# Fitting a minibinder to an anti-sigma factor antagonist

How can a small protein cover a hydrophobic patch that has charged side chains in and around it? This is the problem posed by a largely helical site on an anti-sigma factor antagonist from Betaproteobacteria. Leucine, isoleucine, methionine and phenylalanine lie beside lysine, arginine and aspartate, whose charges need either water or a polar partner.

Target sequence: MSFEHYSSDEQGARLVSLKGRIDSATASAFEQAVQDLFATPGARALLDFAAVDYISSAGLRVVLMAAKRAKQAQGRLLLCSLPQHVREVFEISGFLKIIDSVTDRNEGFRQLAA

Starting binder, 72 residues: SPWFSELSPEEKEELYETARWIARRLGIFPFIFEMAAELGFTLEEIFEIIKPQSPELRRQVEEIERELRERQ

All structures and binding outcomes here come from computation, and none has been measured.

At the start, the binder's loop at positions 27 to 29 lies along the target's stretch from Ile92 to Ile98. Binder helix 3 covers target Leu60, Arg61, Leu64 and Met65, while helices 4 and 5 both reach target Lys97. Each step makes one mutation in the binder and compares it with the reference, the best design so far.

## Step 1: L57D

What happens when aspartate replaces Leu57 in helix 5?

Result: The modelled interface deteriorates sharply. Leu57 rests against target Lys97, and with aspartate no reliable bound arrangement is predicted. An acid might seem a natural partner for lysine, but the leucine probably covers the hydrocarbon part of that side chain, which a short carboxylate cannot do.

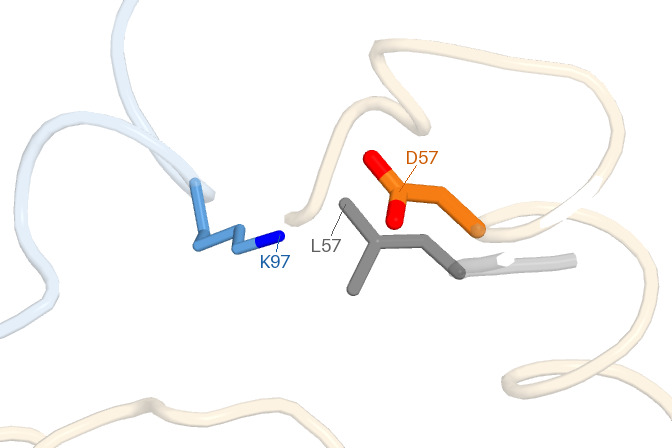
L57D beside target Lys97, with the old side chain gray, the new one orange and the target residue blue. Each close-up shows one of several predicted models, with close polar atoms joined by dashes; the description keeps to bonds found in a majority of the models.

## Step 2: I28R

How does arginine fare in place of Ile28, in the loop before helix 3?

Result: There is a large deterioration in the modelled interface. Ile28 nestles against target Gly94, Lys97 and Ile98, whereas the variant cannot be placed with confidence. Arginine likely spoils a compact nonpolar fit while bringing positive charge close to the lysine.

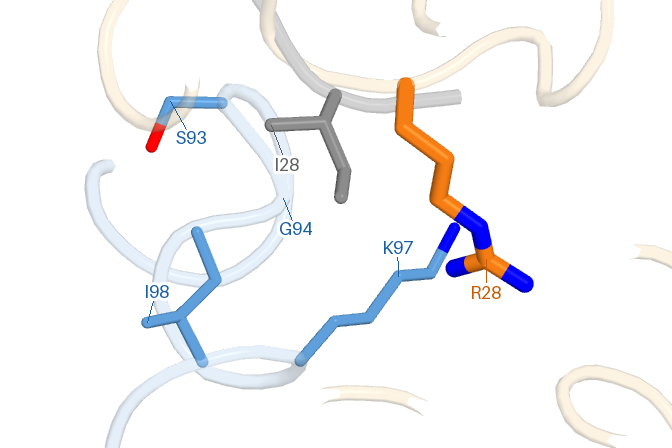
I28R laid onto the reference pose, with target Ser93, Gly94, Lys97 and Ile98.

## Step 3: L39D

What follows from exchanging Leu39 in helix 3 for aspartate?

Result: The modelled interface deteriorates severely. Leucine lies across target Arg61, Leu64 and Met65, and the variant has no dependable pose. Any attraction to the arginine is presumably outweighed by the cost of burying a charge against hydrophobic side chains.

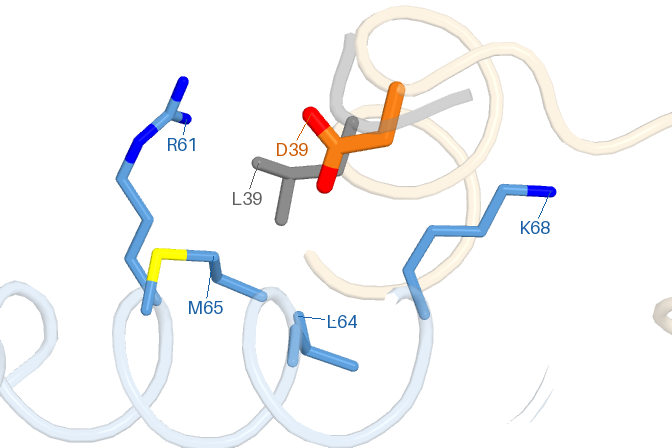
L39D superimposed on the reference pose, with target Arg61, Leu64, Met65 and Lys68.

## Step 4: F33N

What is the effect of asparagine in place of Phe33 in helix 3?

Result: This mutation makes the modelled interface deteriorate greatly. Phe33 contacts target Ile98, but with asparagine the prediction settles on no convincing complex. A small polar amide may remove hydrophobic support from the interface or from the binder's own fold.

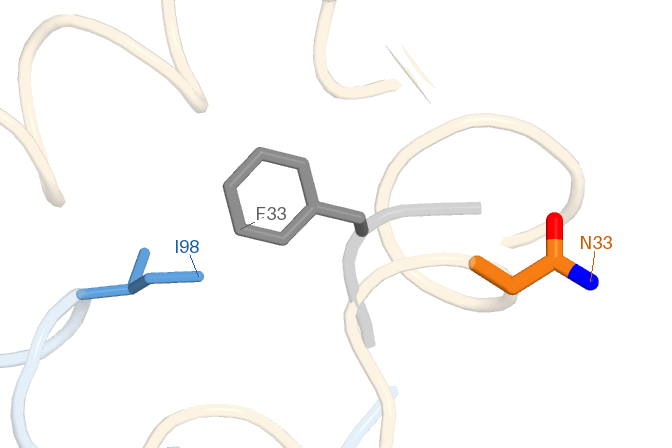
F33N laid onto the reference pose beside target Ile98.

## Step 5: Q53E

How does the design respond when Gln53 in helix 4 becomes glutamate?

Result: The modelled interface deteriorates steeply. Gln53 lies against target Lys97 and hydrogen-bonds to its backbone, while the variant's placement is uncertain. Glutamate has almost the same shape but lacks the amide's hydrogen-bond donor, and its charge may be unwelcome near target Asp100.

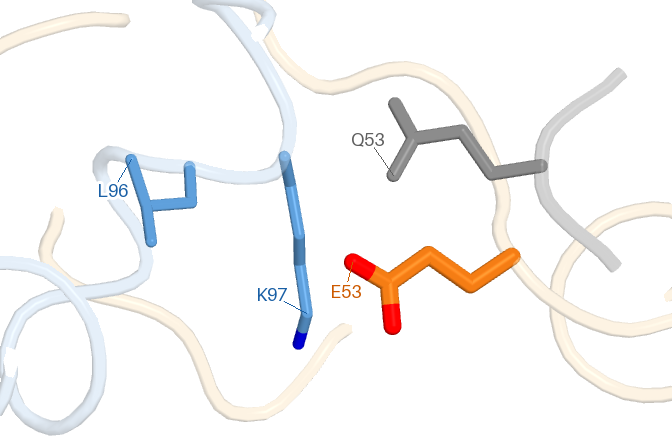
Q53E overlaid on the reference pose, with target Leu96 and Lys97.

## Step 6: I50Y

What does tyrosine do in place of Ile50 in helix 4?

Result: A large deterioration of the modelled interface follows, and the starting design remains the reference. Ile50 only grazes target Lys97, yet the variant yields no trustworthy pose. So slight a contact does not explain the loss, though the ring might disturb packing between binder helices.

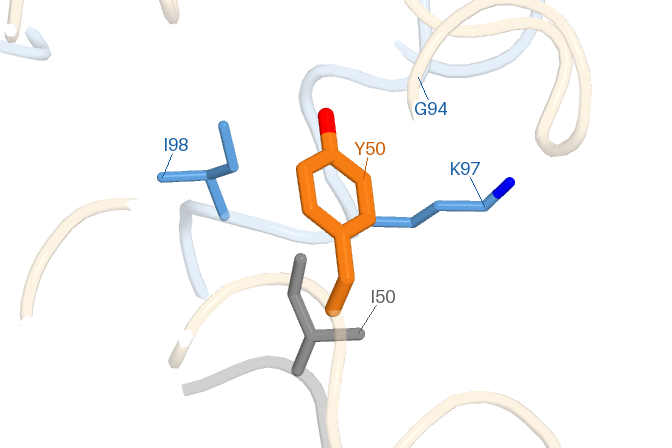
I50Y laid onto the reference pose, with target Gly94, Lys97 and Ile98.

## Step 7: P52R

What happens when Pro52 in helix 4 becomes arginine?

Result: The modelled interface improves, and P52R is carried forward. Neither residue holds a steady target contact in this comparison, but other positions adjust. Binder Met35 gains contact with target Leu60, and binder Ile50 with target Ile98. Binder Gln53 trades its hydrogen bond to the target's Lys97 backbone for one to Asp100. Proline lacks the backbone NH used in helical hydrogen bonds, so removing it may let helix 4 settle more favorably.

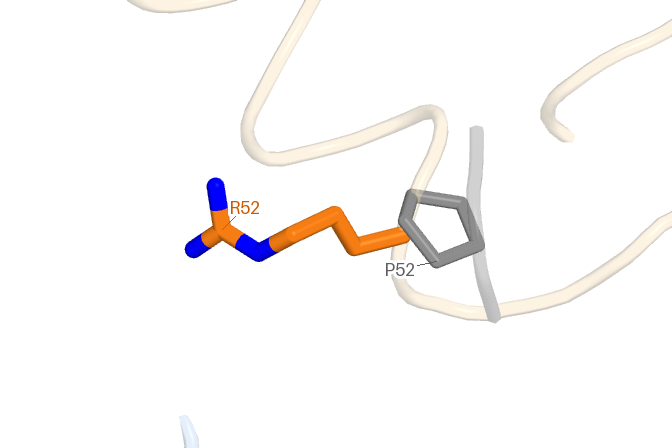
P52R, with no target residue near enough to be drawn.

## Step 8: L26A

What comes of shortening Leu26 in helix 2 to alanine?

Result: The modelled interface deteriorates. The backbone of Leu26 hydrogen-bonds to target Lys97, which Ala26 hardly reaches. Binder Gly27 switches its backbone hydrogen bond from target Lys97 to Gly94, and binder Ile28 loses its packing against that glycine. Other contacts shift too, with binder Phe31 leaving target Ser57 and meeting Ser93. The leucine side chain probably helps position the neighboring loop, even though its bond to the target uses the backbone.

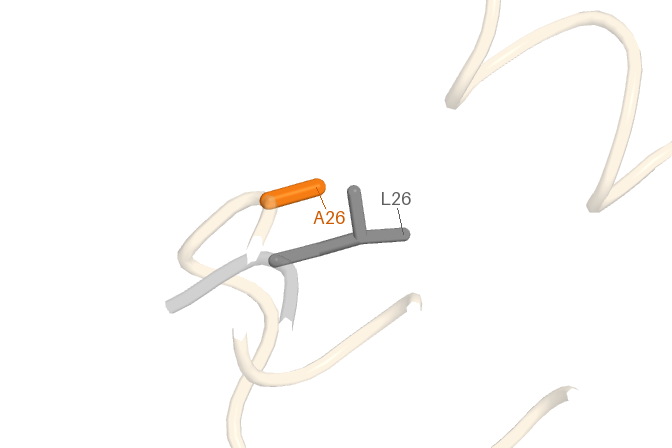
L26A, with no target residue within drawing range.

## Step 9: F29N

How does asparagine compare with Phe29 in the binder's loop?

Result: The modelled interface is essentially unchanged, so the reference stays. Asn29 keeps the packing and the backbone-to-backbone hydrogen bond with target Ser93 but gives up target Ile92. Binder Phe31 and Met35 also lose contact with target Leu60. The Ser93 interaction may matter more here than the ring does.

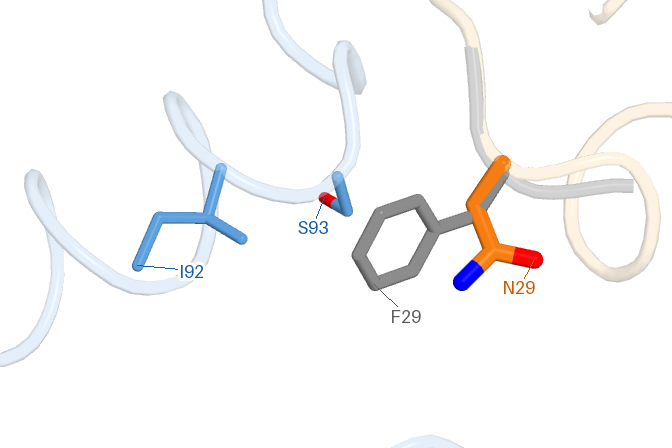
F29N beside target Ile92 and Ser93.

## Step 10: F29Y

What if Phe29 becomes tyrosine instead?

Result: No clear change appears in the modelled interface, and phenylalanine is retained. Both rings lie against target Ile92 and Ser93, with the same backbone hydrogen bond to the serine. The added hydroxyl finds no evident partner.

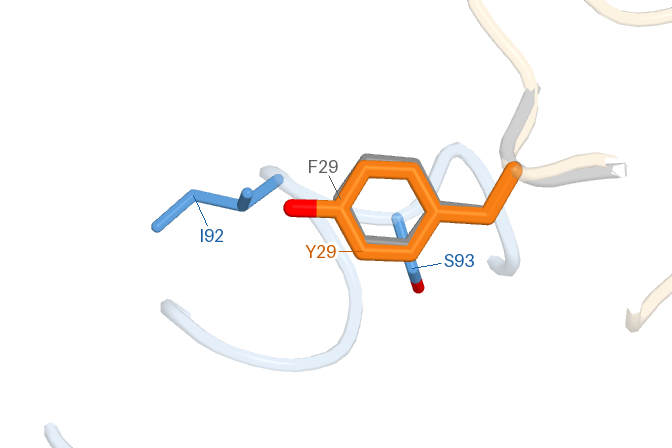
F29Y with target Ile92 and Ser93.

## Step 11: A36Y

What is the effect of enlarging Ala36 in helix 3 to tyrosine?

Result: The modelled interface deteriorates drastically. Alanine just brushes target Leu64, whereas tyrosine presses against target Leu64 and Ile98 and hydrogen-bonds to the latter's backbone. Meanwhile, binder Met35 loses target Leu60 and binder Phe41 loses target Ala67. The ring may act as a wedge, making its own contacts at the expense of the surrounding fit.

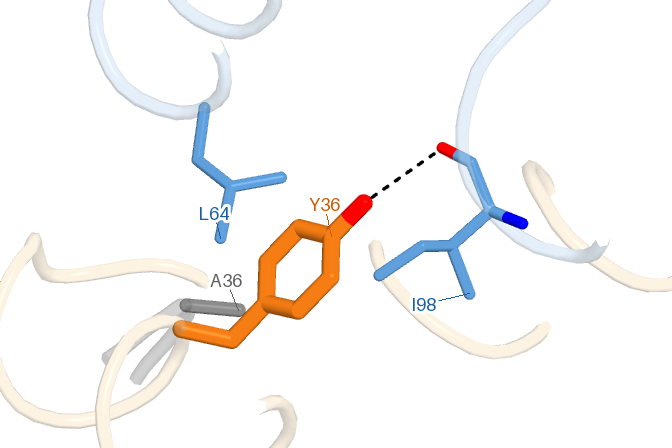
A36Y with target Leu64 and Ile98.

## Step 12: L39Y

How does tyrosine fare as a replacement for Leu39?

Result: It brings a severe deterioration of the modelled interface. Leucine's packing against target Arg61, Leu64 and Met65 gives way to a complex that cannot be reliably predicted. A long, rigid ring with a polar tip probably fits this spot poorly.

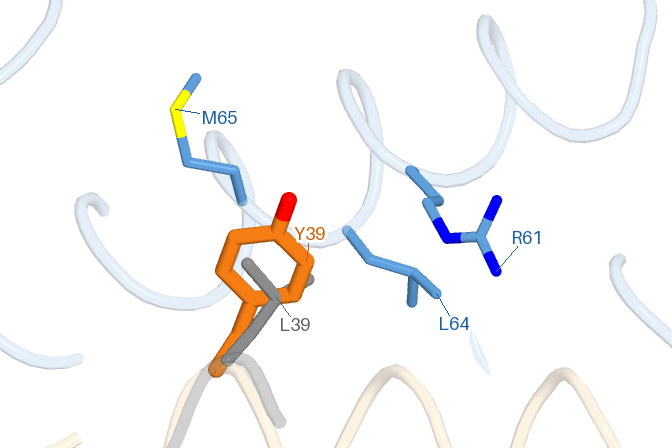
L39Y beside target Arg61, Leu64 and Met65.

## Step 13: I49M

What follows when methionine replaces Ile49 in helix 4?

Result: The modelled interface improves, and I49M joins P52R in the reference. Both side chains contact target Ile98, so no new partner accounts for the gain. Unbranched, flexible methionine may adapt better to that surface, and it generally suits a helix better than isoleucine does.

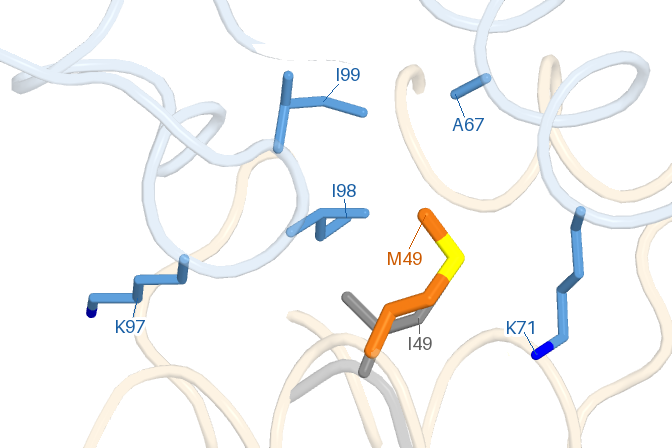
I49M with target Ala67, Lys71, Lys97, Ile98 and Ile99.

## Step 14: L39F

What does phenylalanine do in place of Leu39?

Result: The modelled interface deteriorates greatly. Phe39 meets target Arg61, Leu64 and Met65 just as leucine does, so the contacts alone do not explain it. Taken with aspartate and tyrosine, this suggests that the position needs leucine's size and shape as well as its nonpolar character.

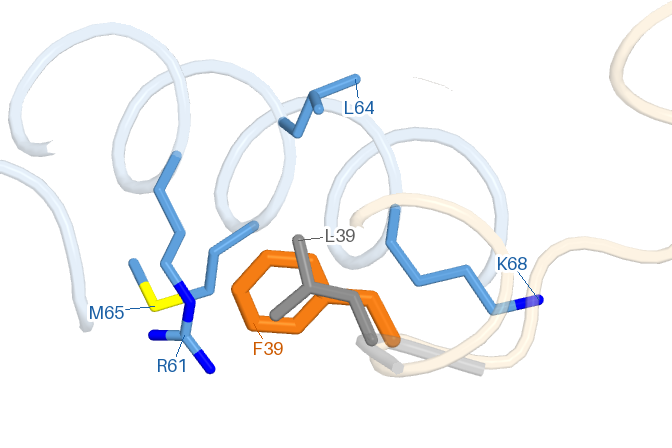
L39F with target Arg61, Leu64, Met65 and Lys68.

## Step 15: M35V

What happens when Met35 in helix 3 becomes valine?

Result: The modelled interface holds about level, and methionine stays. The shorter valine keeps target Arg61 and Leu64 but no longer reaches Leu60. As in step 9, this contact with target Leu60 appears dispensable.

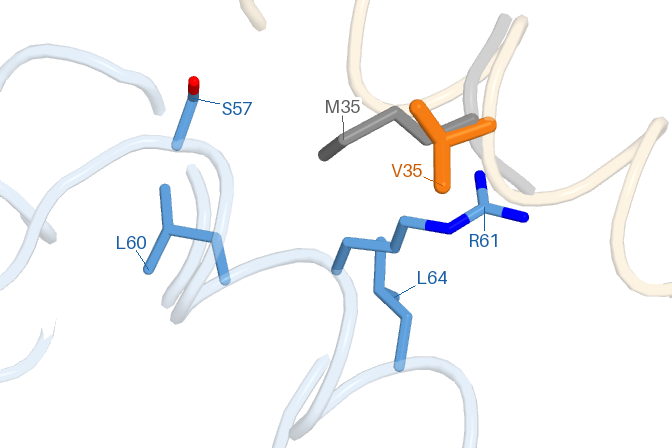
M35V with target Ser57, Leu60, Arg61 and Leu64.

## Step 16: F33L

How does leucine compare with Phe33 in helix 3?

Result: With leucine the modelled interface improves, and F33L enters the reference. By this stage Phe33 only skims target Ile98, as does Leu33, so target contacts leave the gain unexplained. Given the loss with asparagine, the position seems to need a hydrophobic residue, with leucine perhaps fitting the binder's interior better.

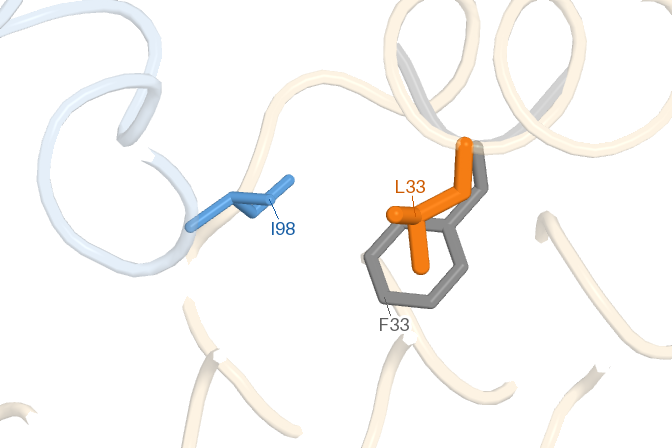
F33L beside target Ile98.

## Step 17: Q53R

What comes of replacing Gln53 with arginine?

Result: The modelled interface stays much the same, and glutamine is kept. Arginine preserves the contact with target Lys97 and replaces the hydrogen bond to target Asp100 with packing and a salt bridge. However, binder Arg52, which by now pairs with that aspartate, loses its own bridge, and binder Met49 loses target Ile98. Gains and losses plausibly cancel.

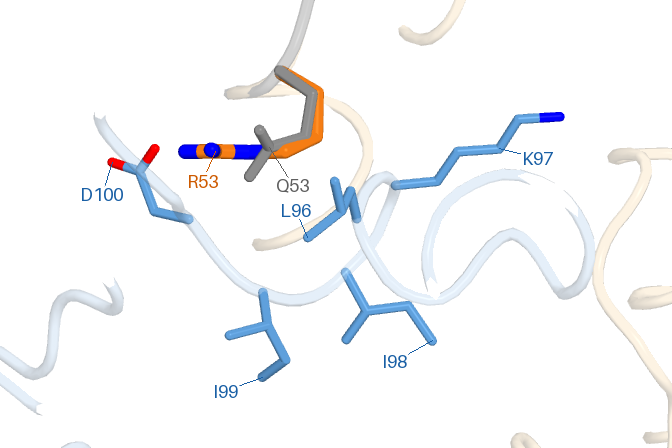
Q53R with target Leu96, Lys97, Ile98, Ile99 and Asp100.

## Step 18: R52N

What is the effect of changing Arg52 in helix 4 to asparagine?

Result: Little changes in the modelled interface, so arginine remains. Arg52 forms a salt bridge with target Asp100 but also sits near the like charge of target Arg76, while Asn52 has no lasting target contact. Attraction and repulsion may disappear together. This also fits the idea that step 7 owes its gain to the removal of proline.

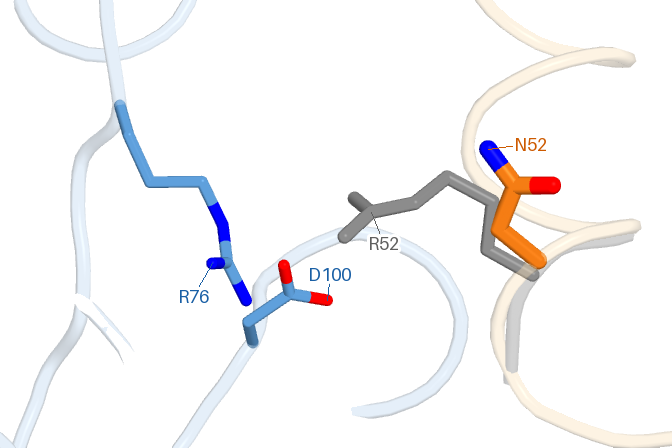
R52N with target Arg76 and Asp100.

## Step 19: F29N

How does asparagine at loop position 29 fare now that the reference includes Met49 and Leu33?

Result: The modelled interface is again about the same, and the mutation is not kept. Asn29 retains phenylalanine's packing and backbone hydrogen bond with target Ser93 but loses target Ile92. Binder Ile28 also parts from target Gly94, and binder Phe31 and Met35 from target Leu60, at no clear cost.

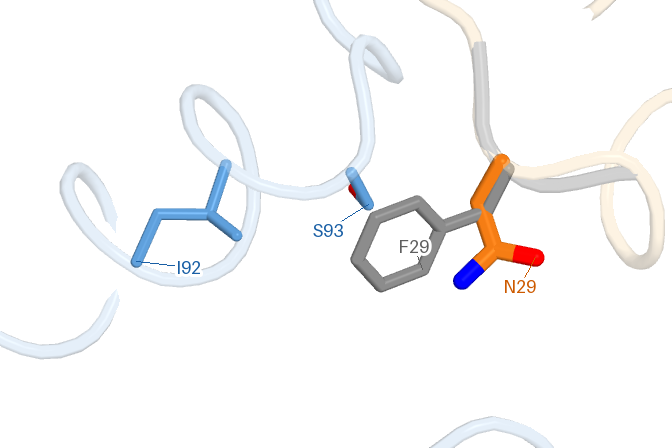
F29N in this background, with target Ile92 and Ser93.

## What this target wants from a binder

The best design of the series carries F33L, I49M and P52R. Its modelled interface is greatly improved over the start and is predicted with confidence.

Final sequence: SPWFSELSPEEKEELYETARWIARRLGIFPFILEMAAELGFTLEEIFEMIKRQSPELRRQVEEIERELRERQ

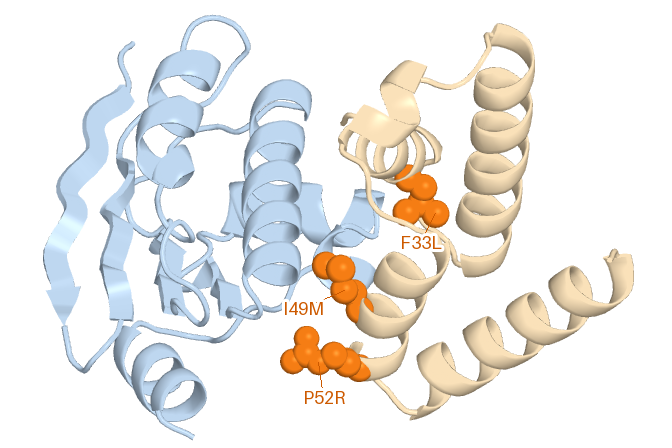
The whole final complex, with the target pale blue, the binder pale orange and the side chains that differ from the start as orange spheres.

The predictions favor nonpolar side chains of moderate size at the main packing positions. Binder Leu39 lies on target Arg61, Leu64 and Met65, binder Ile28 on target Gly94, Lys97 and Ile98, and binder Leu57 on target Lys97. Binder Met49 and Ile50 cover target Ile98. Residues with little direct side-chain contact count too, with leucine preferred at binder positions 26 and 33, and small alanine at 36.

Polar contacts surround this packing in the final model. The backbones of binder Leu26 and Gly27 hydrogen-bond to target Lys97, and that of binder Phe29 to target Ser93. Binder position 53 suits a hydrogen-bond donor, glutamine or arginine, facing target Asp100. Binder Glu38, Glu45 and Glu48 pair with target Arg61, Lys68 and Lys71 respectively, although no step tests these bridges.

The predictions tolerate asparagine or tyrosine at binder position 29 and valine at 35, and accept arginine or asparagine at 52, where proline is less favorable. They disfavor acids at 39, 53 and 57, arginine at 28, asparagine at 33, and aromatic rings at 36, 39 and 50. On this surface, they favor preserving a close hydrophobic fit over adding bulk or trading that fit for a charge, even beside a target lysine or arginine.